Target, carbon storage regulator from the Stutzerimonas stutzeri group (possibly one domain of it): MGKLLINRNRGQRVRLGVAEGHDPAELIRQLMTEGIWIEGEWVEARGQFRLVIEAPDGVQVLREELLANVR

Starting binder, a nanobody (VHH): QVKLEESGGGLVQAGRSLRLSCAASEHTFSRYDMGWFRQAPGKERESVAVIQSSDGSTSYADSVKGRFTISRDNAKKTLYLQMNSLKPEDTAVYYCAAVENTINTEISWGQGTQVTVSS

Co-folded model of the target and the binder:
Amino acid sequence: MGKLLINRNRGQRVRLGVAEGHDPAELIRQLMTEGIWIEGEWVEARGQFRLVIEAPDGVQVLREELLANVR
Amino acid sequence: QVKLEESGGGLVQAGRSLRLSCAASEHTFSRYDMGWFRQAPGKERESVAVIQSSDGSTSYADSVKGRFTISRDNAKKTLYLQMNSLKPEDTAVYYCAAVENTINTEISWGQGTQVTVSS
Repeated sequence: MGKLLINRNRGQRVRLGVAEGHDPAELIRQLMTEGIWIEGEWVEARGQFRLVIEAPDGVQVLREELLANVR
Repeated sequence: QVKLEESGGGLVQAGRSLRLSCAASEHTFSRYDMGWFRQAPGKERESVAVIQSSDGSTSYADSVKGRFTISRDNAKKTLYLQMNSLKPEDTAVYYCAAVENTINTEISWGQGTQVTVSS
């Protein structure tokens, strides 16, 4: 179970996917027993959400803006 | 505000390889989520490859999987893109991109390096 801190502006997303080198069947079993936990806090001074994401090692968390086309 | 400088672009023959480099000015380099984007004439700037700061995990566009490899050297503050088996369709300006995970600012961009793949 890994723990990741990630800050997001309003409307920004993260993508949860399967990390390279992990067995999907094993990942499903871990999700059934441990799950994914997301804790959020609004940080007024920065105008941002601070997310703490706890997930099995096979879950990859990426900022959406690094995955999307930019017009 | 991180400054990014790309290098390594040029004209190459289809089927050959090229390695792009992106040098960063920031001592906290290891805290940046980073990636490579590319833009062909008349098209949107598209994500090519991303590397996550927290665990080094990577993600690739379908069109480059198996051919391109993103990597980083934190000691040299440098991001790399190894481009193998180049195709004319890979012709574009390639941009380095970075977002600091502790502040969540907008993407910082390099100036771009031209890659032209001739058939």

Carbon storage regulator is a small RNA-binding protein that controls translation in bacteria. The binding verdicts here rest on interface scores from predicted structures, not on measurements. Numbering runs sequentially along each chain, and every substitution is in the nanobody.

The site on the target mixes greasy and polar surface. Leu62, Leu66, Leu67 and Val70 offer hydrophobic footing, while Arg63, Glu65 and Arg71 bring charge. Asn7, Arg8, Gln12 and Gln48 form a polar edge. In the starting model, the binder's Asp33 forms a salt bridge with the target's Arg63, framework residues Phe37 and Glu44 to Ser47 cover the stretch from Leu66 to Arg71, CDR2 lies along Gln60 to Leu62, and CDR3 reaches the polar edge.

## Step 1: Ala97Trp, Val99Ala, Ile103Ser

Would swapping the starting design for the variant with these three CDR3 substitutions improve our hit against the target?

No, it's a predicted setback, and the starting design stays the incumbent. There, Val99 packs against the target's Arg63 and Leu66, Ala97 only grazes Leu66, and Ile103 hydrogen-bonds to Gln48 through its backbone. The variant has no reliable modelled pose, so its contacts are unknown. Trimming Val99 to alanine probably costs greasy contact, but the three changes can't be separated.

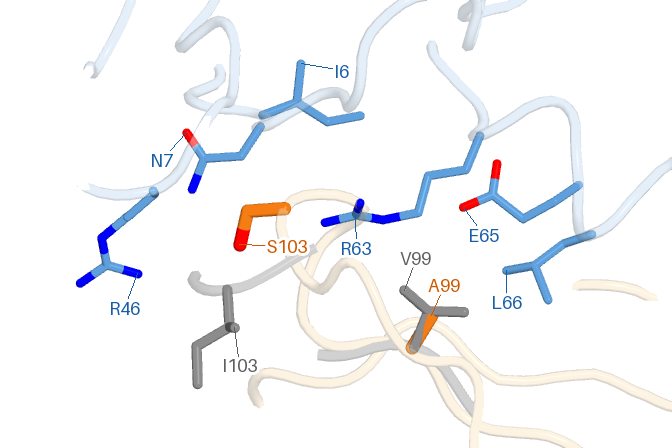
Ile103Ser and Val99Ala laid onto the earlier pose, with old side chains gray, new ones orange, and target residues including Arg63 and Leu66 blue. These views use one predicted model apiece and draw its polar contacts as dashes; the text goes by what most predictions agree on, which may be fewer bonds.

## Step 2: Ser59Phe

In which direction does Ser59Phe, in CDR2, shift affinity for the target?

Upward; affinity is predicted to rise, and this variant becomes the incumbent. Ser59 makes only glancing contact with the target, while Phe59 packs against Leu62 and Leu67. A large aromatic side chain likely suits this greasy patch better than a small polar one. Some contacts elsewhere disappear, including the salt bridge between the binder's Glu44 and the target's Arg71, so the gain isn't free.

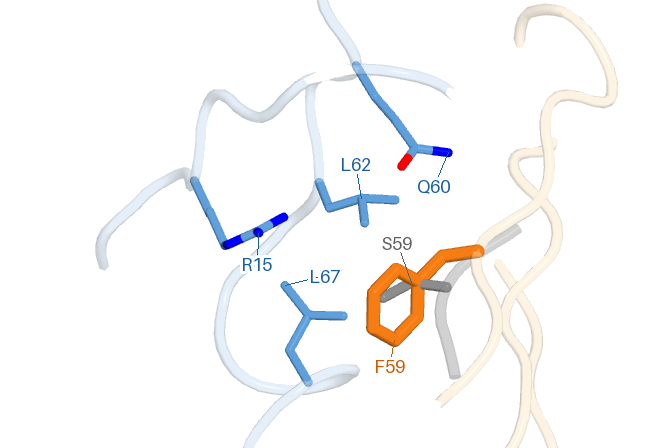
Ser59Phe beside the target's Arg15, Gln60, Leu62 and Leu67.

## Step 3: Asn104Thr

Would you keep the Asn104Thr variant or drop it?

Drop it; binding is predicted to suffer. In the incumbent, the Asn104 side chain hydrogen-bonds to the backbone of the target's Asn7 and to the side chains of Arg8, Asn9, Gln12 and Arg63. Threonine is polar too, but it lacks the amide group, which probably leaves it unable to replace that network. Its own pose is uncertain.

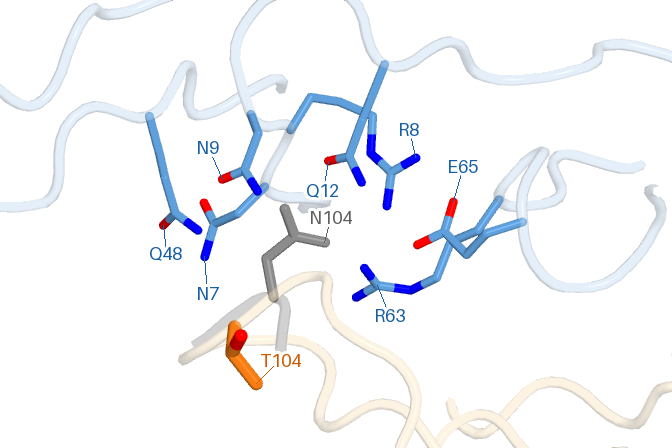
Asn104Thr among target residues including Asn7, Arg8, Asn9, Gln12 and Arg63.

## Step 4: Gln52Phe, Ser54Asn, Phe59Ser

Would swapping the incumbent for this triple CDR2 variant improve our hit?

No, a large predicted setback. The incumbent's Gln52 side chain hydrogen-bonds to the backbone of the target's Val61 and packs on Leu62, Ser54 lightly meets Leu4, and Phe59 covers Leu62 and Leu67. Phe59Ser undoes the substitution gained earlier, which plausibly accounts for part of the loss. How much Gln52Phe or Ser54Asn adds can't be told, as the model gives no dependable placement.

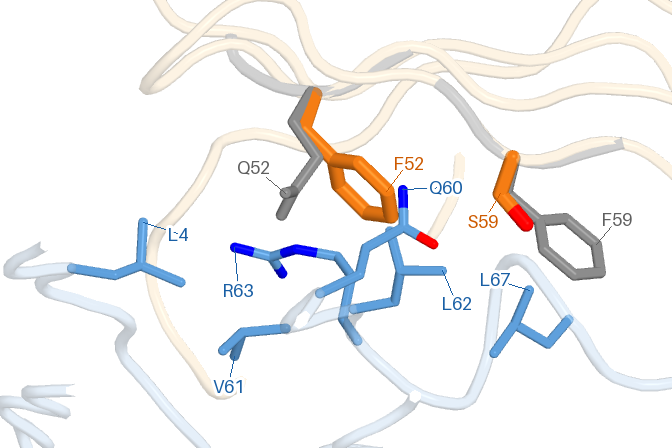
Gln52Phe and Phe59Ser laid onto the earlier pose, near the target's Val61, Leu62 and Leu67.

## Step 5: Phe59Pro

Which way does Phe59Pro move affinity for the target?

Downward; affinity is predicted to drop, so Phe59 stays. Its ring packs against the target's Leu62 and Leu67. Proline is greasy but small and has no aromatic ring, so it likely covers less of that patch. The variant's actual contacts can't be read with confidence.

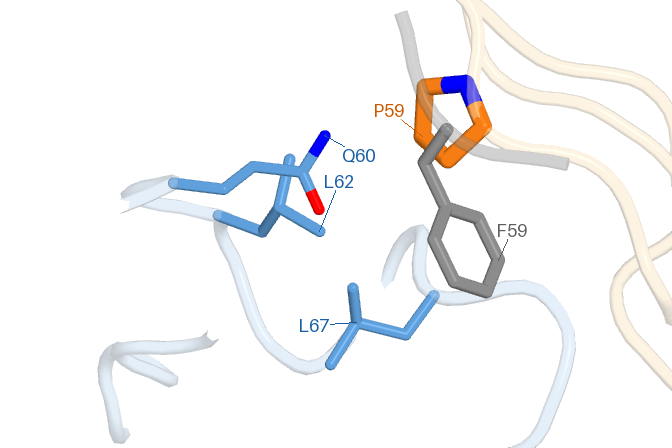
Phe59Pro beside the target's Gln60, Leu62 and Leu67.

## Step 6: Ser54Tyr

Would you keep the Ser54Tyr variant or drop it?

Either way; binding isn't expected to shift, and the incumbent remains. Ser54, in CDR2, has slight contact with the target's Leu4, whereas Tyr54 packs firmly against it. Extra contact with Leu4 seems to add little here, and the contacts don't show why.

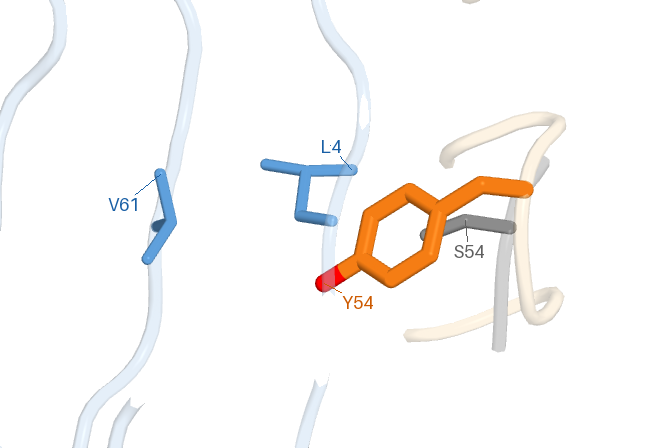
Ser54Tyr beside the target's Leu4 and Val61.

## Step 7: Ser57Leu, Ala97Tyr, Thr102Asn

Would replacing the incumbent with this variant, changed at one CDR2 and two CDR3 positions, improve the hit?

No, a predicted setback. Ser57 sits lightly against the target's Gln60, Ala97 brushes Leu66, and Thr102 hydrogen-bonds to Asn7 through its backbone. Leucine and tyrosine are much bulkier than the residues they replace, so crowding is possible. With three changes and no settled pose, the cause stays open.

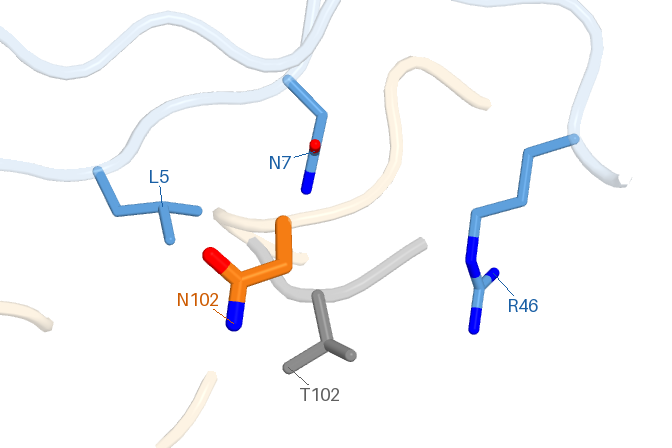
Thr102Asn laid onto the earlier pose, near the target's Leu5, Asn7 and Arg46.

## Step 8: Phe59Tyr

In which direction does Phe59Tyr shift affinity?

Neither direction; affinity is predicted to stay about the same, and Phe59 is retained. Tyr59 packs on the same target residues, Leu62 and Leu67. Both side chains carry an aromatic ring, which is probably what matters, with the added hydroxyl making little difference. The binder's Ser57 also gains a hydrogen bond to Gln60, without a clear benefit.

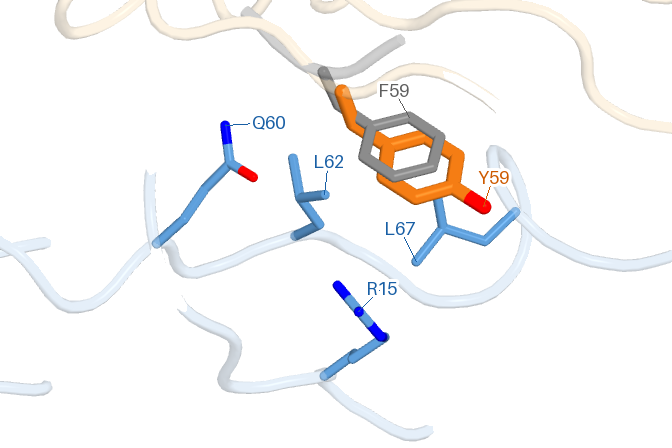
Phe59Tyr beside the target's Arg15, Gln60, Leu62 and Leu67.

## Step 9: Asn104Ser

Would you keep the Asn104Ser variant or drop it?

Drop it; binding is predicted to suffer badly. Asn104 still holds its side-chain hydrogen bonds to the target's Asn7 backbone and to Arg8, Asn9, Gln12 and Arg63. Serine is polar but shorter and, like threonine, has no amide, so it probably can't sustain them. No trustworthy pose shows what it does instead.

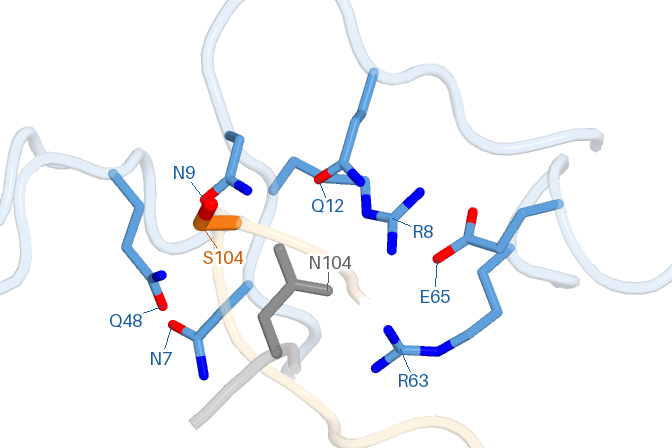
Asn104Ser laid onto the earlier pose, near target residues including Asn7, Arg8, Asn9 and Gln12.

## Step 10: Val50Trp

Would swapping the incumbent for the Val50Trp variant improve our hit?

No, a large predicted setback. Val50, in CDR2, packs against the target's Leu66. Tryptophan is also hydrophobic, so greasiness alone doesn't decide this position; its much greater size is the likelier problem. The model can't place the variant confidently.

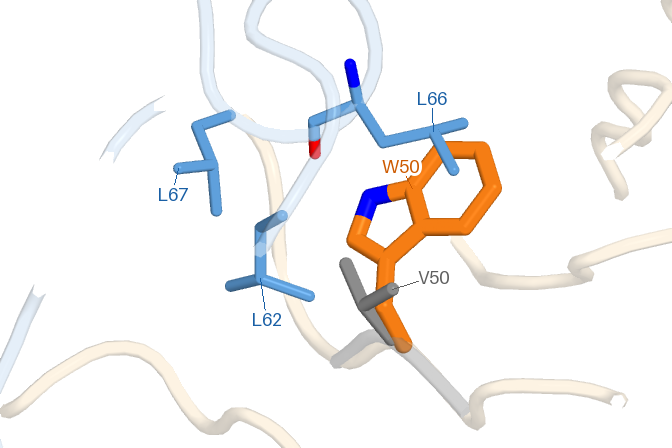
Val50Trp laid onto the earlier pose, near the target's Leu62, Leu66 and Leu67.

## Step 11: Phe59Ile

Which way does Phe59Ile push affinity?

Downward; affinity is predicted to drop, and Phe59 holds its place. Isoleucine is hydrophobic, as the target's Leu62 and Leu67 would seem to invite, yet it falls behind phenylalanine. A flat aromatic ring, which tyrosine keeps and isoleucine lacks, likely makes the difference. The new contacts themselves are unclear.

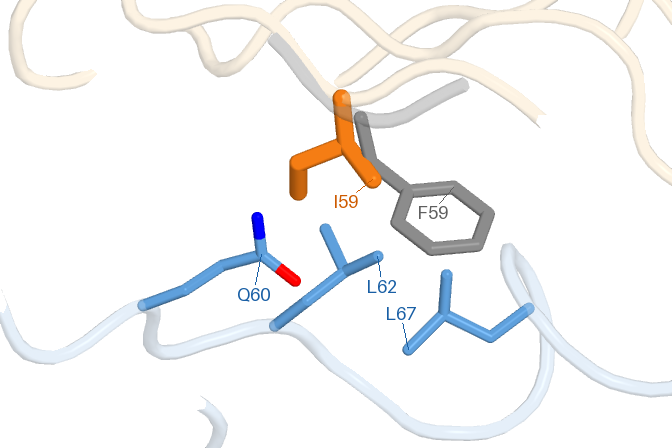
Phe59Ile beside the target's Gln60, Leu62 and Leu67.

## Step 12: Gln52Glu, Asn101Asp, Ile107Val

Would you keep this triple variant, with one CDR2 and two CDR3 substitutions, or drop it?

Drop it; a large loss of binding is predicted. Gln52 contacts the target's Val61 backbone and Leu62, Asn101 hydrogen-bonds to Asn7 through its backbone and to Arg63 through its side chain, and Ile107 packs on Glu65. A negative charge at position 52 may sit poorly against Leu62, but the trial can't assign blame among the three.

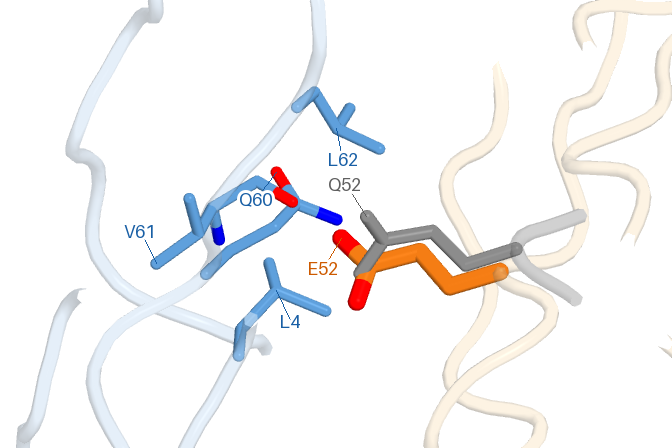
Gln52Glu beside the target's Leu4, Gln60, Val61 and Leu62.

## Step 13: Thr58Leu

Would swapping the incumbent for the Thr58Leu variant improve the hit?

No, a large predicted setback. Thr58, in CDR2, hydrogen-bonds to the target's Gln60 through its backbone, which leucine also has. The listed contact therefore doesn't explain the loss. Trading a polar side chain for a greasy one may disturb the loop, but that is a guess.

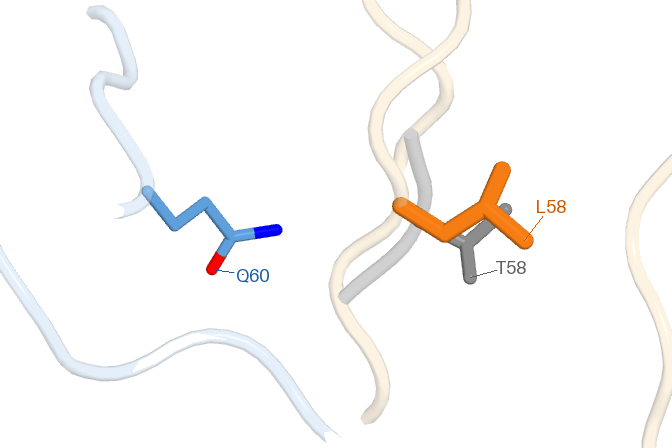
Thr58Leu beside the target's Gln60.

## Step 14: Ser57His, Thr58Gln, Phe59Ser

In which direction do these three neighboring CDR2 substitutions shift affinity?

Downward; affinity is predicted to fall sharply. The incumbent's Ser57 and Thr58 both meet the target's Gln60, while Phe59 packs on Leu62 and Leu67. Losing the aromatic ring at 59 probably hurts, though the shares of Ser57His and Thr58Gln remain unknown without a firm pose.

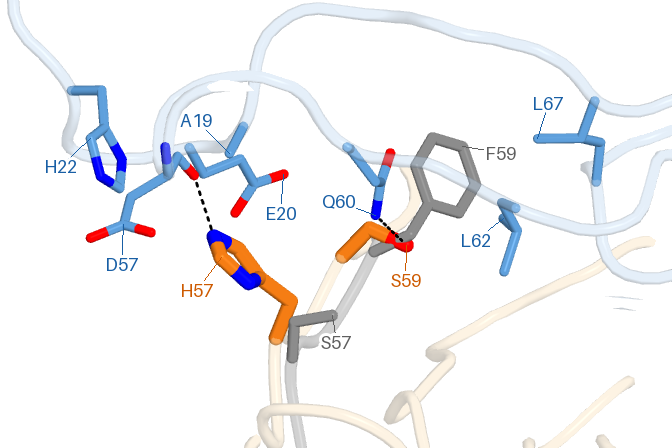
Phe59Ser and Ser57His near target residues including Gln60, Leu62 and Leu67.

## Step 15: Glu100Gly, Asn104Thr, Thr105Asn

Would you keep this triple CDR3 variant or drop it?

Keep it; binding is predicted to improve by a wide margin, and it becomes the incumbent. Asn105 now hydrogen-bonds through its side chain to the target's Asn7 backbone, a role Asn104 held before, and through its own backbone to Gln12. Thr104 bonds to Asn9 by its backbone. Position 100 merely skims Arg63 before and after. The asparagine seems to do its work one position along, but the gain belongs to the trio.

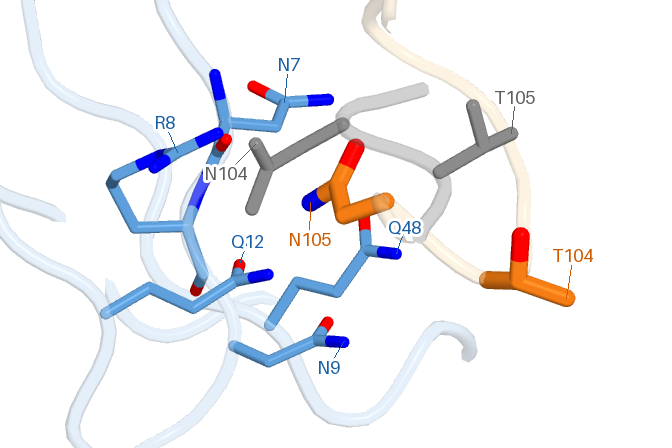
Asn104Thr and Thr105Asn, with the old binder laid onto the new pose, near the target's Asn7, Asn9 and Gln12.

## Step 16: Asn105Ser

Would swapping the new incumbent for the Asn105Ser variant improve our hit?

No, a large predicted setback. Asn105 packs on the target's Asn7 and hydrogen-bonds to its backbone. Serine is smaller and lacks the amide, so it likely loses that hold, though its pose is too uncertain to confirm this. With only one change, the drop does point to Asn105 itself.

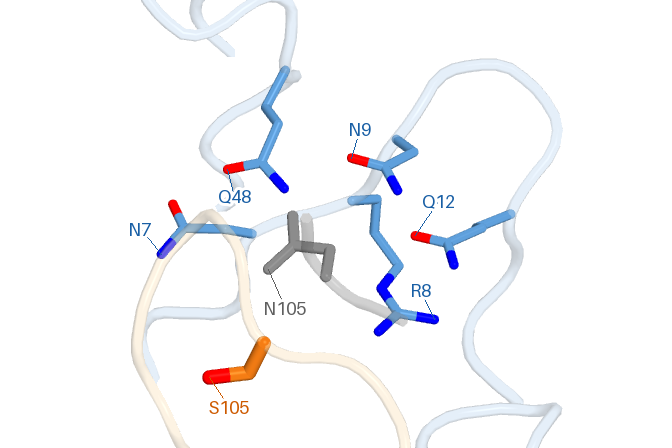
Asn105Ser near the target's Asn7, Arg8, Asn9, Gln12 and Gln48.

## Step 17: Gln52Val

Which way does Gln52Val shift affinity?

Upward; affinity is predicted to rise, and this variant becomes the incumbent. Gln52 packs on the target's Leu62; Val52 does so too and adds Gln60. A compact greasy side chain probably suits Leu62 better than a polar one. Elsewhere, the binder's Glu46 now packs on Asn69, and Asp62 gains a backbone hydrogen bond with Arg71.

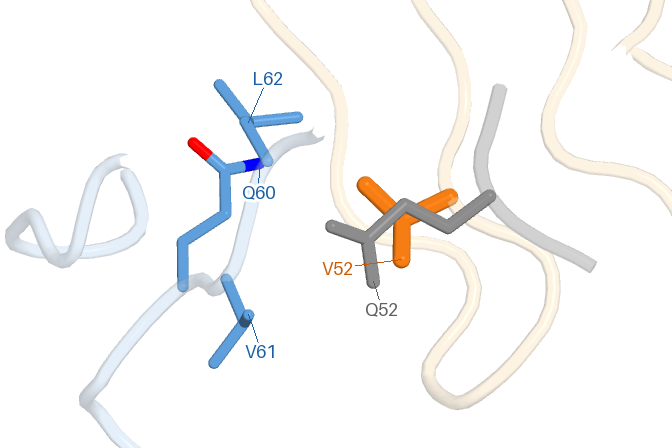
Gln52Val beside the target's Gln60, Val61 and Leu62.

## What this target wants from a binder

The last incumbent is the best design overall, with a large predicted gain over the start. It carries Gln52Val, Ser59Phe, Glu100Gly, Asn104Thr and Thr105Asn.

Final design: QVKLEESGGGLVQAGRSLRLSCAASEHTFSRYDMGWFRQAPGKERESVAVIVSSDGSTFYADSVKGRFTISRDNAKKTLYLQMNSLKPEDTAVYYCAAVGNTITNEISWGQGTQVTVSS

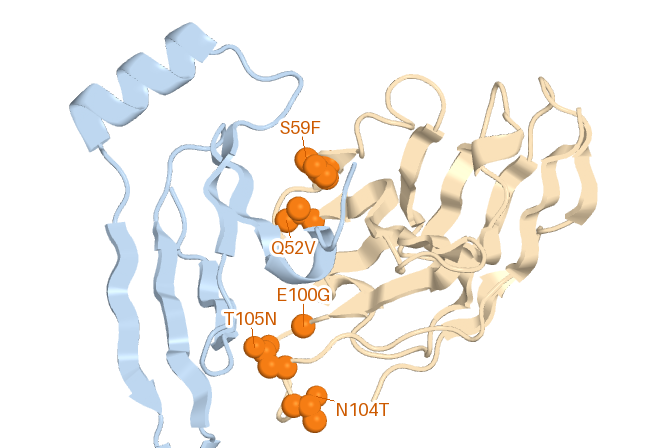
The whole final complex, with the target pale blue, the binder pale orange, and side chains that differ from the start shown as orange spheres.

The predictions favor an aromatic side chain at position 59, over the target's Leu62 and Leu67. Phenylalanine and tyrosine do about equally well, while proline and isoleucine lose ground, as does the original serine. Nearby, they favor compact hydrophobic residues: valine at 52 against Leu62, and valine at 50 against Leu66, where tryptophan fares much worse. Glutamate and phenylalanine at 52 appear only in losing combinations, so their own effects are uncertain.

At the polar edge, the predictions favor an asparagine side chain reaching the backbone of the target's Asn7. It works from position 104 in the earlier loop and from 105 in the later one, and serine fails at both. Threonine at 104 loses alone but belongs to the winning trio, so these positions are best judged together.

Thr58 looks worth keeping, though its contact doesn't say why. Position 54 tolerates tyrosine without gaining from it. Changes at 57, 97, 101, 102, 103 and 107 were tried only in losing groups, which argues for caution rather than a rule. The final model also pairs the binder's Asp33 with Arg63, Glu46 with Arg71 and Lys65 with Glu20. No substitution tests these salt bridges, but opposite charges there make sense to preserve.